The target is a Regulator of ribonuclease activity B domain-containing protein from Rathayibacter.

Target sequence: MSEQSTAPDTSAVGTPAPGTPVSSAPVSSTPASSRPSALEAQRERAAQQLEVRLRYGDQVCELREVDHFAVFSSRSRARRAGRALVASGFEIAISRLRLRLVLVASHHAAVDEEATTAFLRQVIDAVEREGGRYDGWRAEIVPAH

Starting binder sequence: EEEVAARIFARLNRIRQLRGRRRYRVRIRIRRRRFPGGSDVLIITVEEEDENGRRRPFLMIRP

Co-folded model of the target and the binder:
Amino acid sequence: MSEQSTAPDTSAVGTPAPGTPVSSAPVSSTPASSRPSALEAQRERAAQQLEVRLRYGDQVCELREVDHFAVFSSRSRARRAGRALVASGFEIAISRLRLRLVLVASHHAAVDEEATTAFLRQVIDAVEREGGRYDGWRAEIVPAH
Amino acid sequence: EEEVAARIFARLNRIRQLRGRRRYRVRIRIRRRRFPGGSDVLIITVEEEDENGRRRPFLMIRP
């Protein structure tokens, strides 16, 4: 007869439970939206832009000027997103276009795959946290010499 | 094409305000391209002349 103890221990009562990361439960059996997130859509645009830049001979790992565009329904929301981005080193302008507030965030960055994923995540998160809509980006072309 | 160019000019004016420039010499070129497995996109090249007369090309892609 094999001795198989199945009793759970009781000695861990005094040990604090490890912090359970609050991750979103996987949505494995729920119908999911087929629309890409802003980050997914912009990563596709960044991949397309990278292909074009490489064809132009752009030195994609060099720092260059990058400008981001976002749209908000209110000036206070745009200002809050702008303050968060200023704290991260961006230059910010907010101006009115028709019935919308447009935020322009500017910085210097490389535009390779890793760098674009990083700044896209950073800016999109700051914009969407304040209920804004990310509206794309542009960057300098840095030619080879 | 004219409506797209107008939207681009409006955004460039906002960048100009950021940088304090009163004058902005800008040349815009727009090409449409279809990427494999994807939709058509607009490839937008903007040449700006800085205060030293140097031409600075920028690239943007929009759906």

All structures and binding outcomes here are computed predictions, not measurements.

Q: The starting binder is the reference, the best design so far. Its helix residue Leu18 rests on target Ile92 and Ala93, and its terminal Pro63 grazes target Arg45. Is a gain, loss or no change predicted from leucine 18 to phenylalanine with proline 63 to leucine?

A: A large loss. No reliable pose emerges, so contacts cannot explain it. The reference stands.

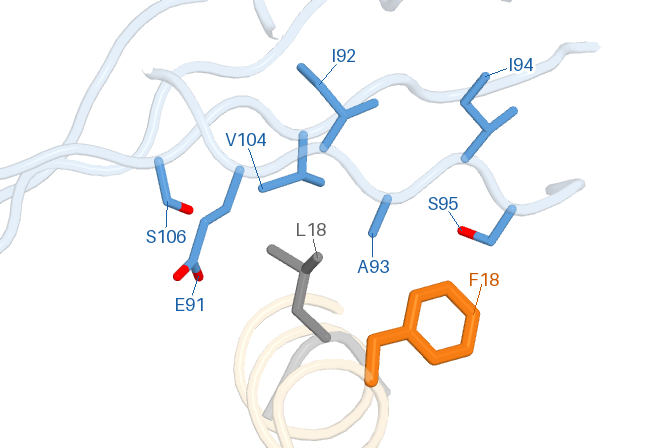
Leucine 18 to phenylalanine near target Ile92 and Ala93, with the old side chain gray, the new one orange and target residues blue. Dashes in these pictures mark polar contacts in a single prediction; the description keeps to bonds found in a majority of the models.

Q: In the binder's first strand, Phe35 lies against target Gln48 and Glu51. What's the predicted binding verdict on phenylalanine 35 to leucine?

A: Indifferent: no real change, so the substitution is dropped. Leucine still meets target Gln48, while binder Arg33 loses its salt bridge to target Glu51. The ring seems dispensable.

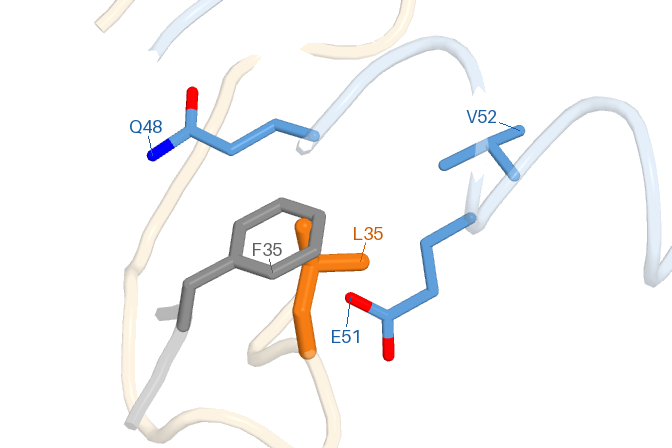
Phenylalanine 35 to leucine beside target Gln48, Glu51 and Val52.

Q: Binder Arg19, in the helix, pairs with target Glu65 and Asp67. In the second strand, Val41 brushes target Arg45 and Gln48, and Glu48 pairs with target Arg138. State whether arginine 19 to lysine, valine 41 to leucine and glutamate 48 to isoleucine are together predicted to favor binding.

A: Unfavorable; the reference stays. Lysine meets target Ala93, leaving the acids to binder Arg16, and leucine adds little. Uncharged isoleucine forfeits the Arg138 salt bridge, which may contribute.

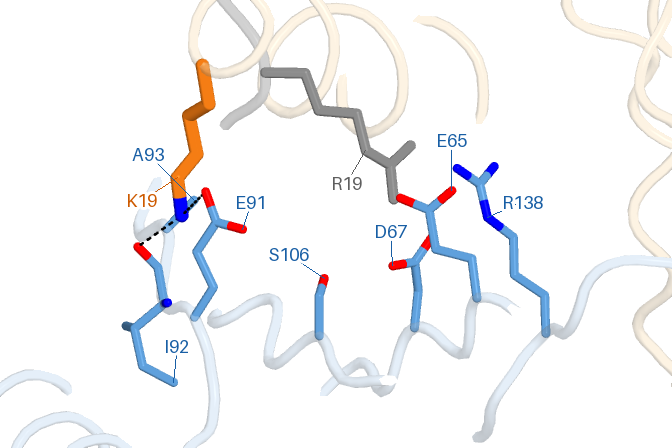
Arginine 19 to lysine near target Glu65, Asp67 and Ala93.

Q: Binder Tyr24 sits in a loop without lasting target contact. Is tyrosine 24 to arginine neutral for predicted binding?

A: Yes, neutral, and it is not kept. Arginine finds no steady partner either, probably because this position lies outside the interface.

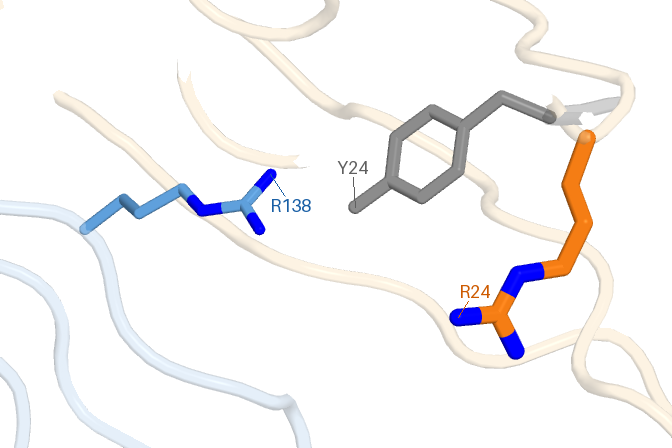
Tyrosine 24 to arginine, with target Arg138.

Q: The binder's helical Ala10 skims target Leu97, and its second-strand Ile43 touches target Val52. Would alanine 10 to methionine with isoleucine 43 to leucine be a predicted gain or loss?

A: Neither one, so the reference remains. Methionine only skims Leu97 too, and leucine keeps the Val52 contact, apparently an even hydrophobic trade.

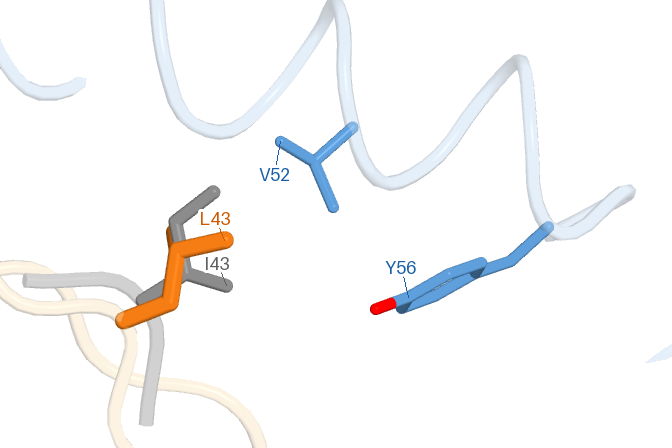
Isoleucine 43 to leucine beside target Val52 and Tyr56.

Q: Binder Val46, in the second strand, grazes target Arg138, while Met60, in the third, lies against target Phe69 and Arg138. Gain, loss or no change in predicted binding from valine 46 to tyrosine with methionine 60 to isoleucine?

A: Loss, and both are discarded. Tyrosine hydrogen-bonds to Arg138, but isoleucine misses Phe69, and binder Arg62 loses its hydrogen bond to the target's Asp135 backbone. A branched residue may fit less well than flexible methionine.

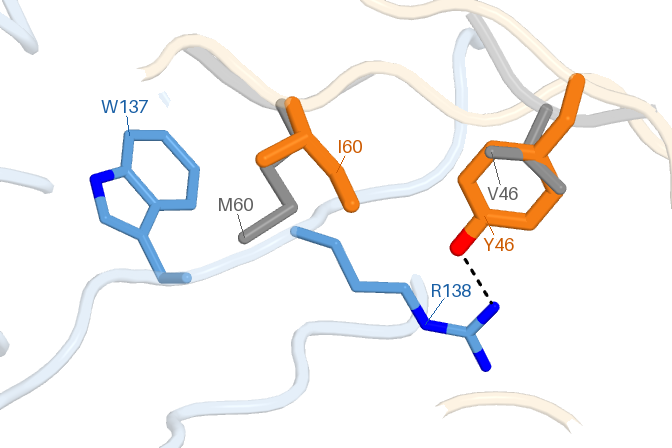
Methionine 60 to isoleucine and valine 46 to tyrosine near target Trp137 and Arg138, with the old binder laid onto the new pose.

Q: Binder Val41 lightly touches target Arg45 and Gln48. Third-strand Pro57 rests on target Ile141, their backbones hydrogen-bonded. What's the computed verdict on valine 41 to asparagine with proline 57 to threonine?

A: Favorable: stronger predicted binding, making this the new reference. Asparagine hydrogen-bonds to target Gln48, as does binder Ser39, and threonine preserves proline's contacts. An amide plausibly suits this polar patch, and threonine suits a strand, but the trial cannot divide the credit.

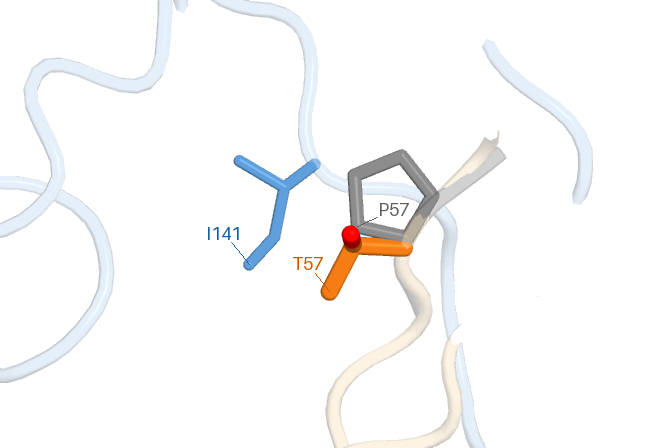
Proline 57 to threonine beside target Ile141.

Q: The binder's helical Arg11 touches target Phe69 and pairs with Asp135. Binder Met60 contacts target Phe69, Gly136 and Arg138, and binder Pro63 meets target Arg45. State how arginine 11 to phenylalanine, methionine 60 to valine and proline 63 to aspartate are expected to affect binding.

A: Unfavorably; none is kept. Aspartate gains a salt bridge to Arg45, but phenylalanine leaves Asp135 for target Leu97 and Val102, and valine reaches only target Trp137 and Arg138. Losing a polar partner for Asp135 may be part of the cost.

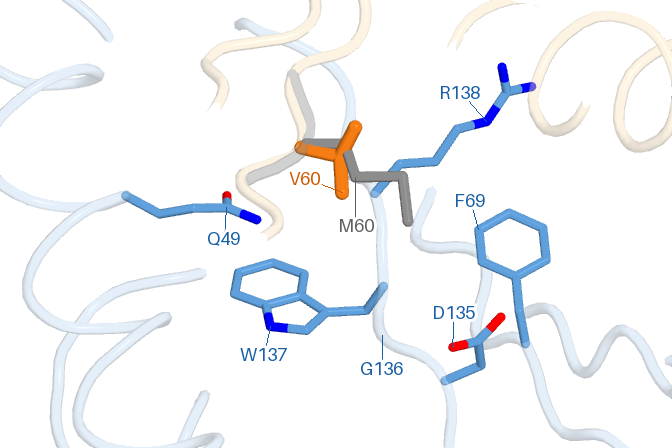
Methionine 60 to valine near target Phe69, Gly136, Trp137 and Arg138.

Q: Binder Leu18 covers target Glu91, Ile92 and Ala93. In the third strand, Phe58 lies along target Arg138, Ala139 and Glu140, and Ile61 meets target Arg45, Gln48 and Gln49. Is leucine 18 to methionine with phenylalanine 58 to tyrosine and isoleucine 61 to valine predicted to be neutral?

A: No, it's detrimental, and the reference holds. Tyrosine adds a hydrogen bond to target Glu65, but valine loses Gln48, methionine has no steady contact and the pose shifts. Leucine's shape may help seat the helix.

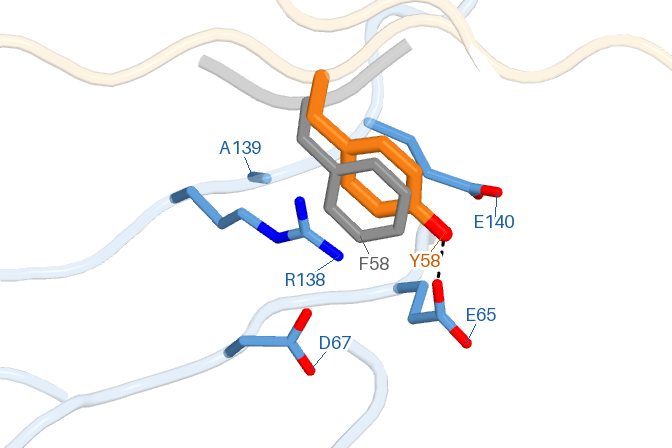
Phenylalanine 58 to tyrosine near target Glu65 and Arg138, with the old binder laid onto the new pose.

Q: The binder's helical Leu12 grazes target Arg138, with which binder Glu48 pairs. Binder Phe35 touches target Gln48 and Val52. Would leucine 12 to tyrosine, phenylalanine 35 to tyrosine and glutamate 48 to glutamine bring a modelled gain or loss?

A: A large loss, so all are dropped. Binder Tyr12 reaches target Phe69, Val102 and Asp135 in a shifted pose, and binder Tyr35 loses Val52. The Arg138 salt bridge disappears again, suggesting that the binder's charge at 48 matters.

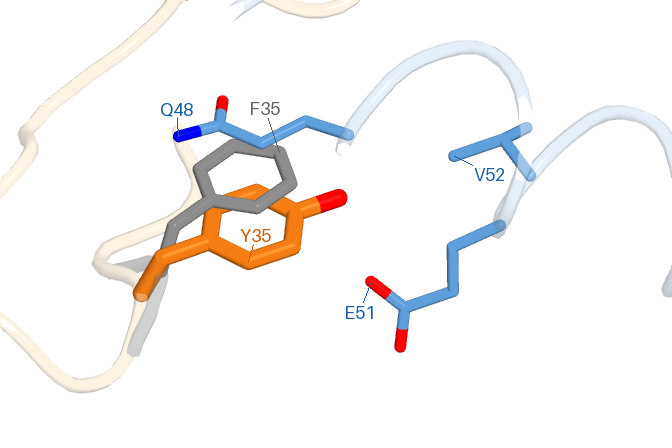
Phenylalanine 35 to tyrosine near target Gln48 and Val52, with the old binder laid onto the new pose.

Q: Binder Arg33, in the first strand, pairs with target Glu51 near the like-charged Arg55. Binder Phe58 and Met60 both lean on target Arg138 and its neighbors. Is a gain, loss or no change computed for arginine 33 to histidine, phenylalanine 58 to tryptophan and methionine 60 to tyrosine?

A: A large loss; the reference is unchanged. Histidine gives up the salt bridge, while both aromatics touch more of the target. Their bulk may disturb the helix, where binder Ala10 and Arg14 lose contacts.

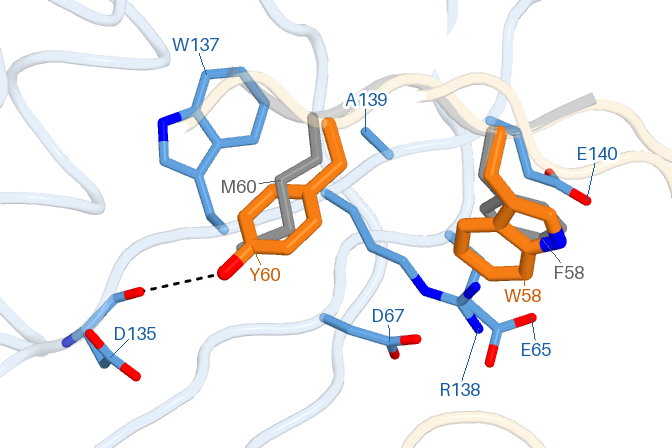
Methionine 60 to tyrosine and phenylalanine 58 to tryptophan near target Asp67, Asp135 and Arg138.

Q: Binder Leu18 rests on target Glu91, Ile92 and Ala93, and second-strand Thr45 brushes target Tyr56. What's the predicted verdict on leucine 18 to alanine with threonine 45 to valine?

A: Unfavorable: weaker predicted binding, so neither stays. Valine brushes Tyr56 much as before, but alanine has no lasting contact and the pose moves. This again suggests that leucine anchors the helix.

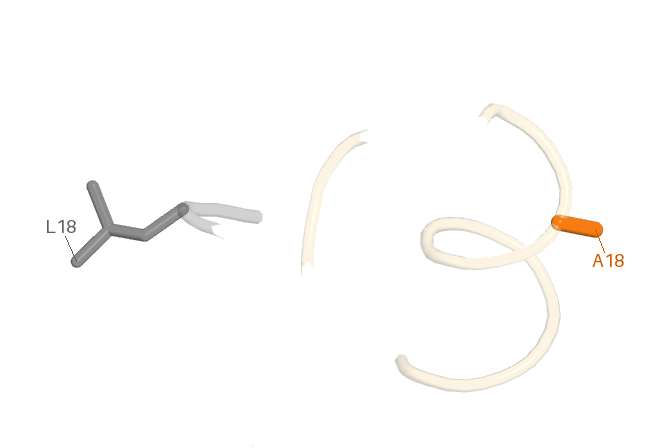
Leucine 18 to alanine, with the old binder laid onto the new pose and no target residue near enough to draw.

Q: Binder Arg56, in the third strand, forms salt bridges with target Glu65 and Glu140. Binder Met60 touches target Phe69, Gly136 and Arg138. State whether arginine 56 to glutamate with methionine 60 to leucine is predicted to be favorable or unfavorable.

A: Strongly unfavorable; the reference stands. Glutamate faces target acids, probably turning attraction into repulsion, and leucine retains only Arg138.

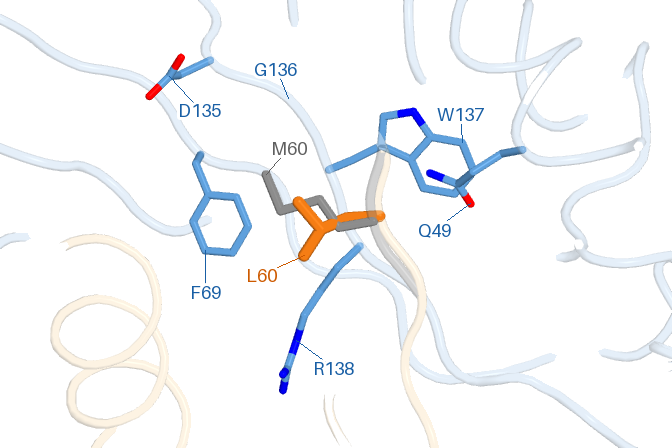
Methionine 60 to leucine near target Phe69, Gly136 and Arg138.

Q: In the binder's helix, Leu12 grazes target Arg138 and Ile15 contacts target Asp67, Phe69 and Arg138. Binder Phe58 spans target Arg138 to Glu140. Is changing leucine 12, isoleucine 15 and phenylalanine 58 all to glutamine neutral for predicted binding?

A: No, it's highly detrimental, and none is retained. The pose shifts: Gln12 meets target Phe69, while Gln15 and Gln58 hydrogen-bond to target Ser95 and the Glu140 backbone, respectively. These bonds apparently cannot replace hydrophobic packing.

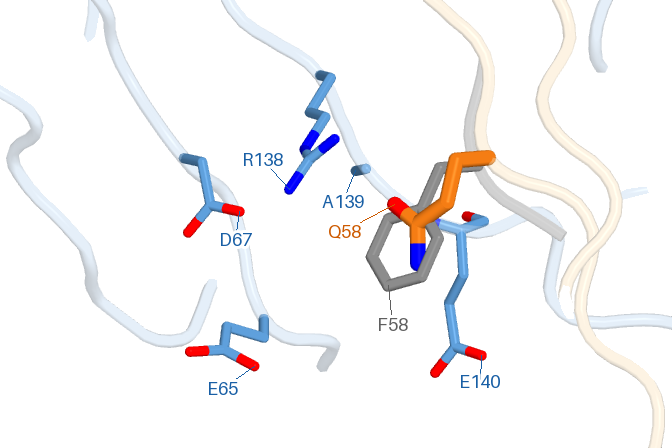
Phenylalanine 58 to glutamine near target Arg138, Ala139 and Glu140.

Q: The binder's helical Arg14 touches target Ser95 and Val104, hydrogen-bonding to Ser95 and the Arg96 backbone. Would arginine 14 to isoleucine be a predicted gain or loss?

A: A gain, and this becomes the reference. Isoleucine nestles against target Ser95, Leu97, Val102 and Val104. This largely hydrophobic patch seems to reward a nonpolar side chain more than arginine's hydrogen bonds.

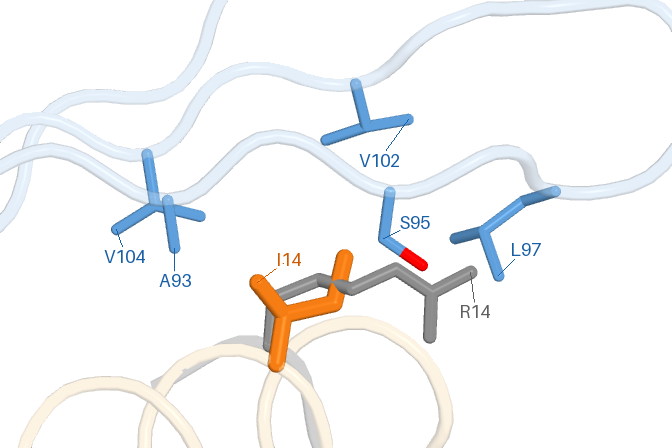
Arginine 14 to isoleucine near target Ser95, Leu97, Val102 and Val104, with the old binder laid onto the new pose.

Q: Binder Pro36, in a loop, skims target Glu51, and binder Ile61 touches target Arg45, Gln48 and Gln49. Gain, loss or no change in modelled binding from proline 36 to serine with isoleucine 61 to valine?

A: No change, so the reference stays. Serine has no steady partner and valine keeps only Gln49, suggesting that the lost contacts contribute little.

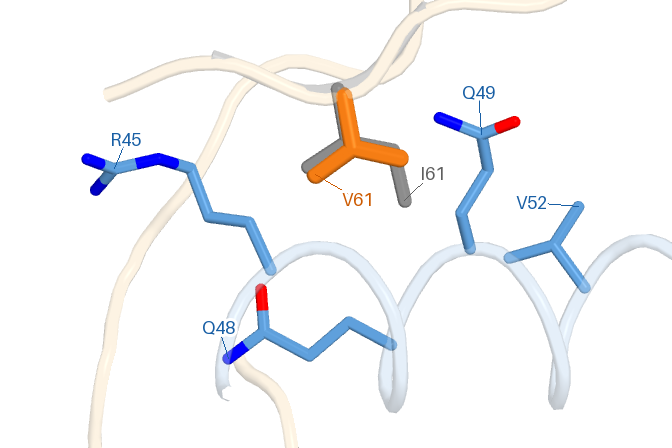
Isoleucine 61 to valine beside target Arg45, Gln48 and Gln49.

Q: Binder Arg11 touches target Phe69 and pairs with Asp135, but lies near the target's like-charged Arg100. Binder Leu12 grazes target Arg138, and binder Ile15 meets target Asp67 and Phe69. What's the predicted verdict on arginine 11 to tyrosine, leucine 12 to alanine and isoleucine 15 to valine?

A: Favorable: stronger predicted binding, and all are kept. Tyrosine lies against target Phe69 and Val102 and hydrogen-bonds to Asp135, which phenylalanine could not do. Alanine and valine preserve the earlier contacts. Tyrosine may combine packing with relief from repulsion, though its effect is not isolated.

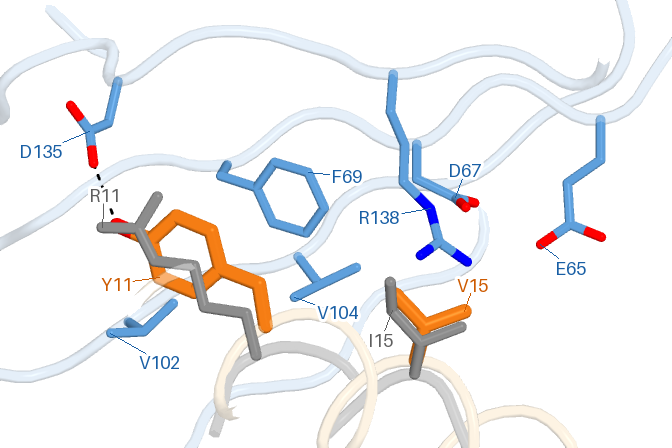
Arginine 11 to tyrosine and isoleucine 15 to valine near target Asp67, Phe69, Val102 and Asp135.

This design is the overall best, predicted to bind far better than the start. It carries Tyr11, Ala12, Ile14, Val15, Asn41 and Thr57.

Final binder sequence: EEEVAARIFAYANIVRQLRGRRRYRVRIRIRRRRFPGGSDNLIITVEEEDENGRRRTFLMIRP

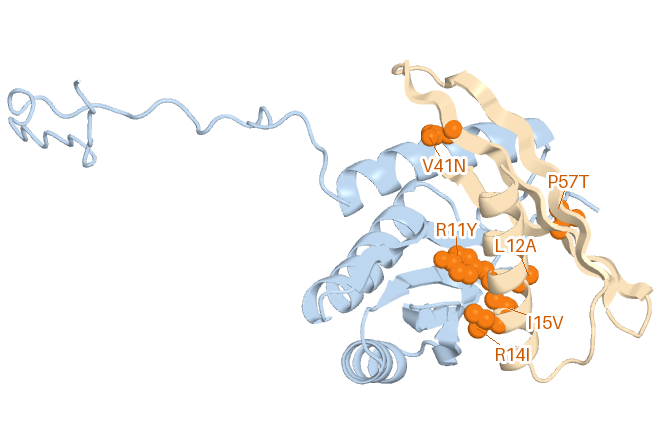
The final complex, with the target pale blue, the binder pale orange and side chains that differ from the start as orange spheres.

The predictions favor a largely hydrophobic binder helix against the target's sheet: isoleucine at 14 by target Val102 and Val104, a branched nonpolar residue at 15 by Phe69, leucine at 18 by Ala93, and tyrosine at 11 reaching Asp135. Only isoleucine 14 improves the prediction in a trial of its own.

They also favor a binder strand whose Thr57 and Leu59 form backbone hydrogen bonds with target Ile141 and Ala139, with Phe58 and Met60 against target Arg138. Around it, binder Arg56 complements target Glu65 and Glu140, binder Glu48 complements target Arg138, and binder Asn41 hydrogen-bonds to target Gln48.

On the evidence of combined substitutions, the predictions argue against an acid at binder position 56, removing the charge at 48, polar residues at 15 and 58, and replacing Leu18, Phe58 or Met60, even when the replacement touches more of the target.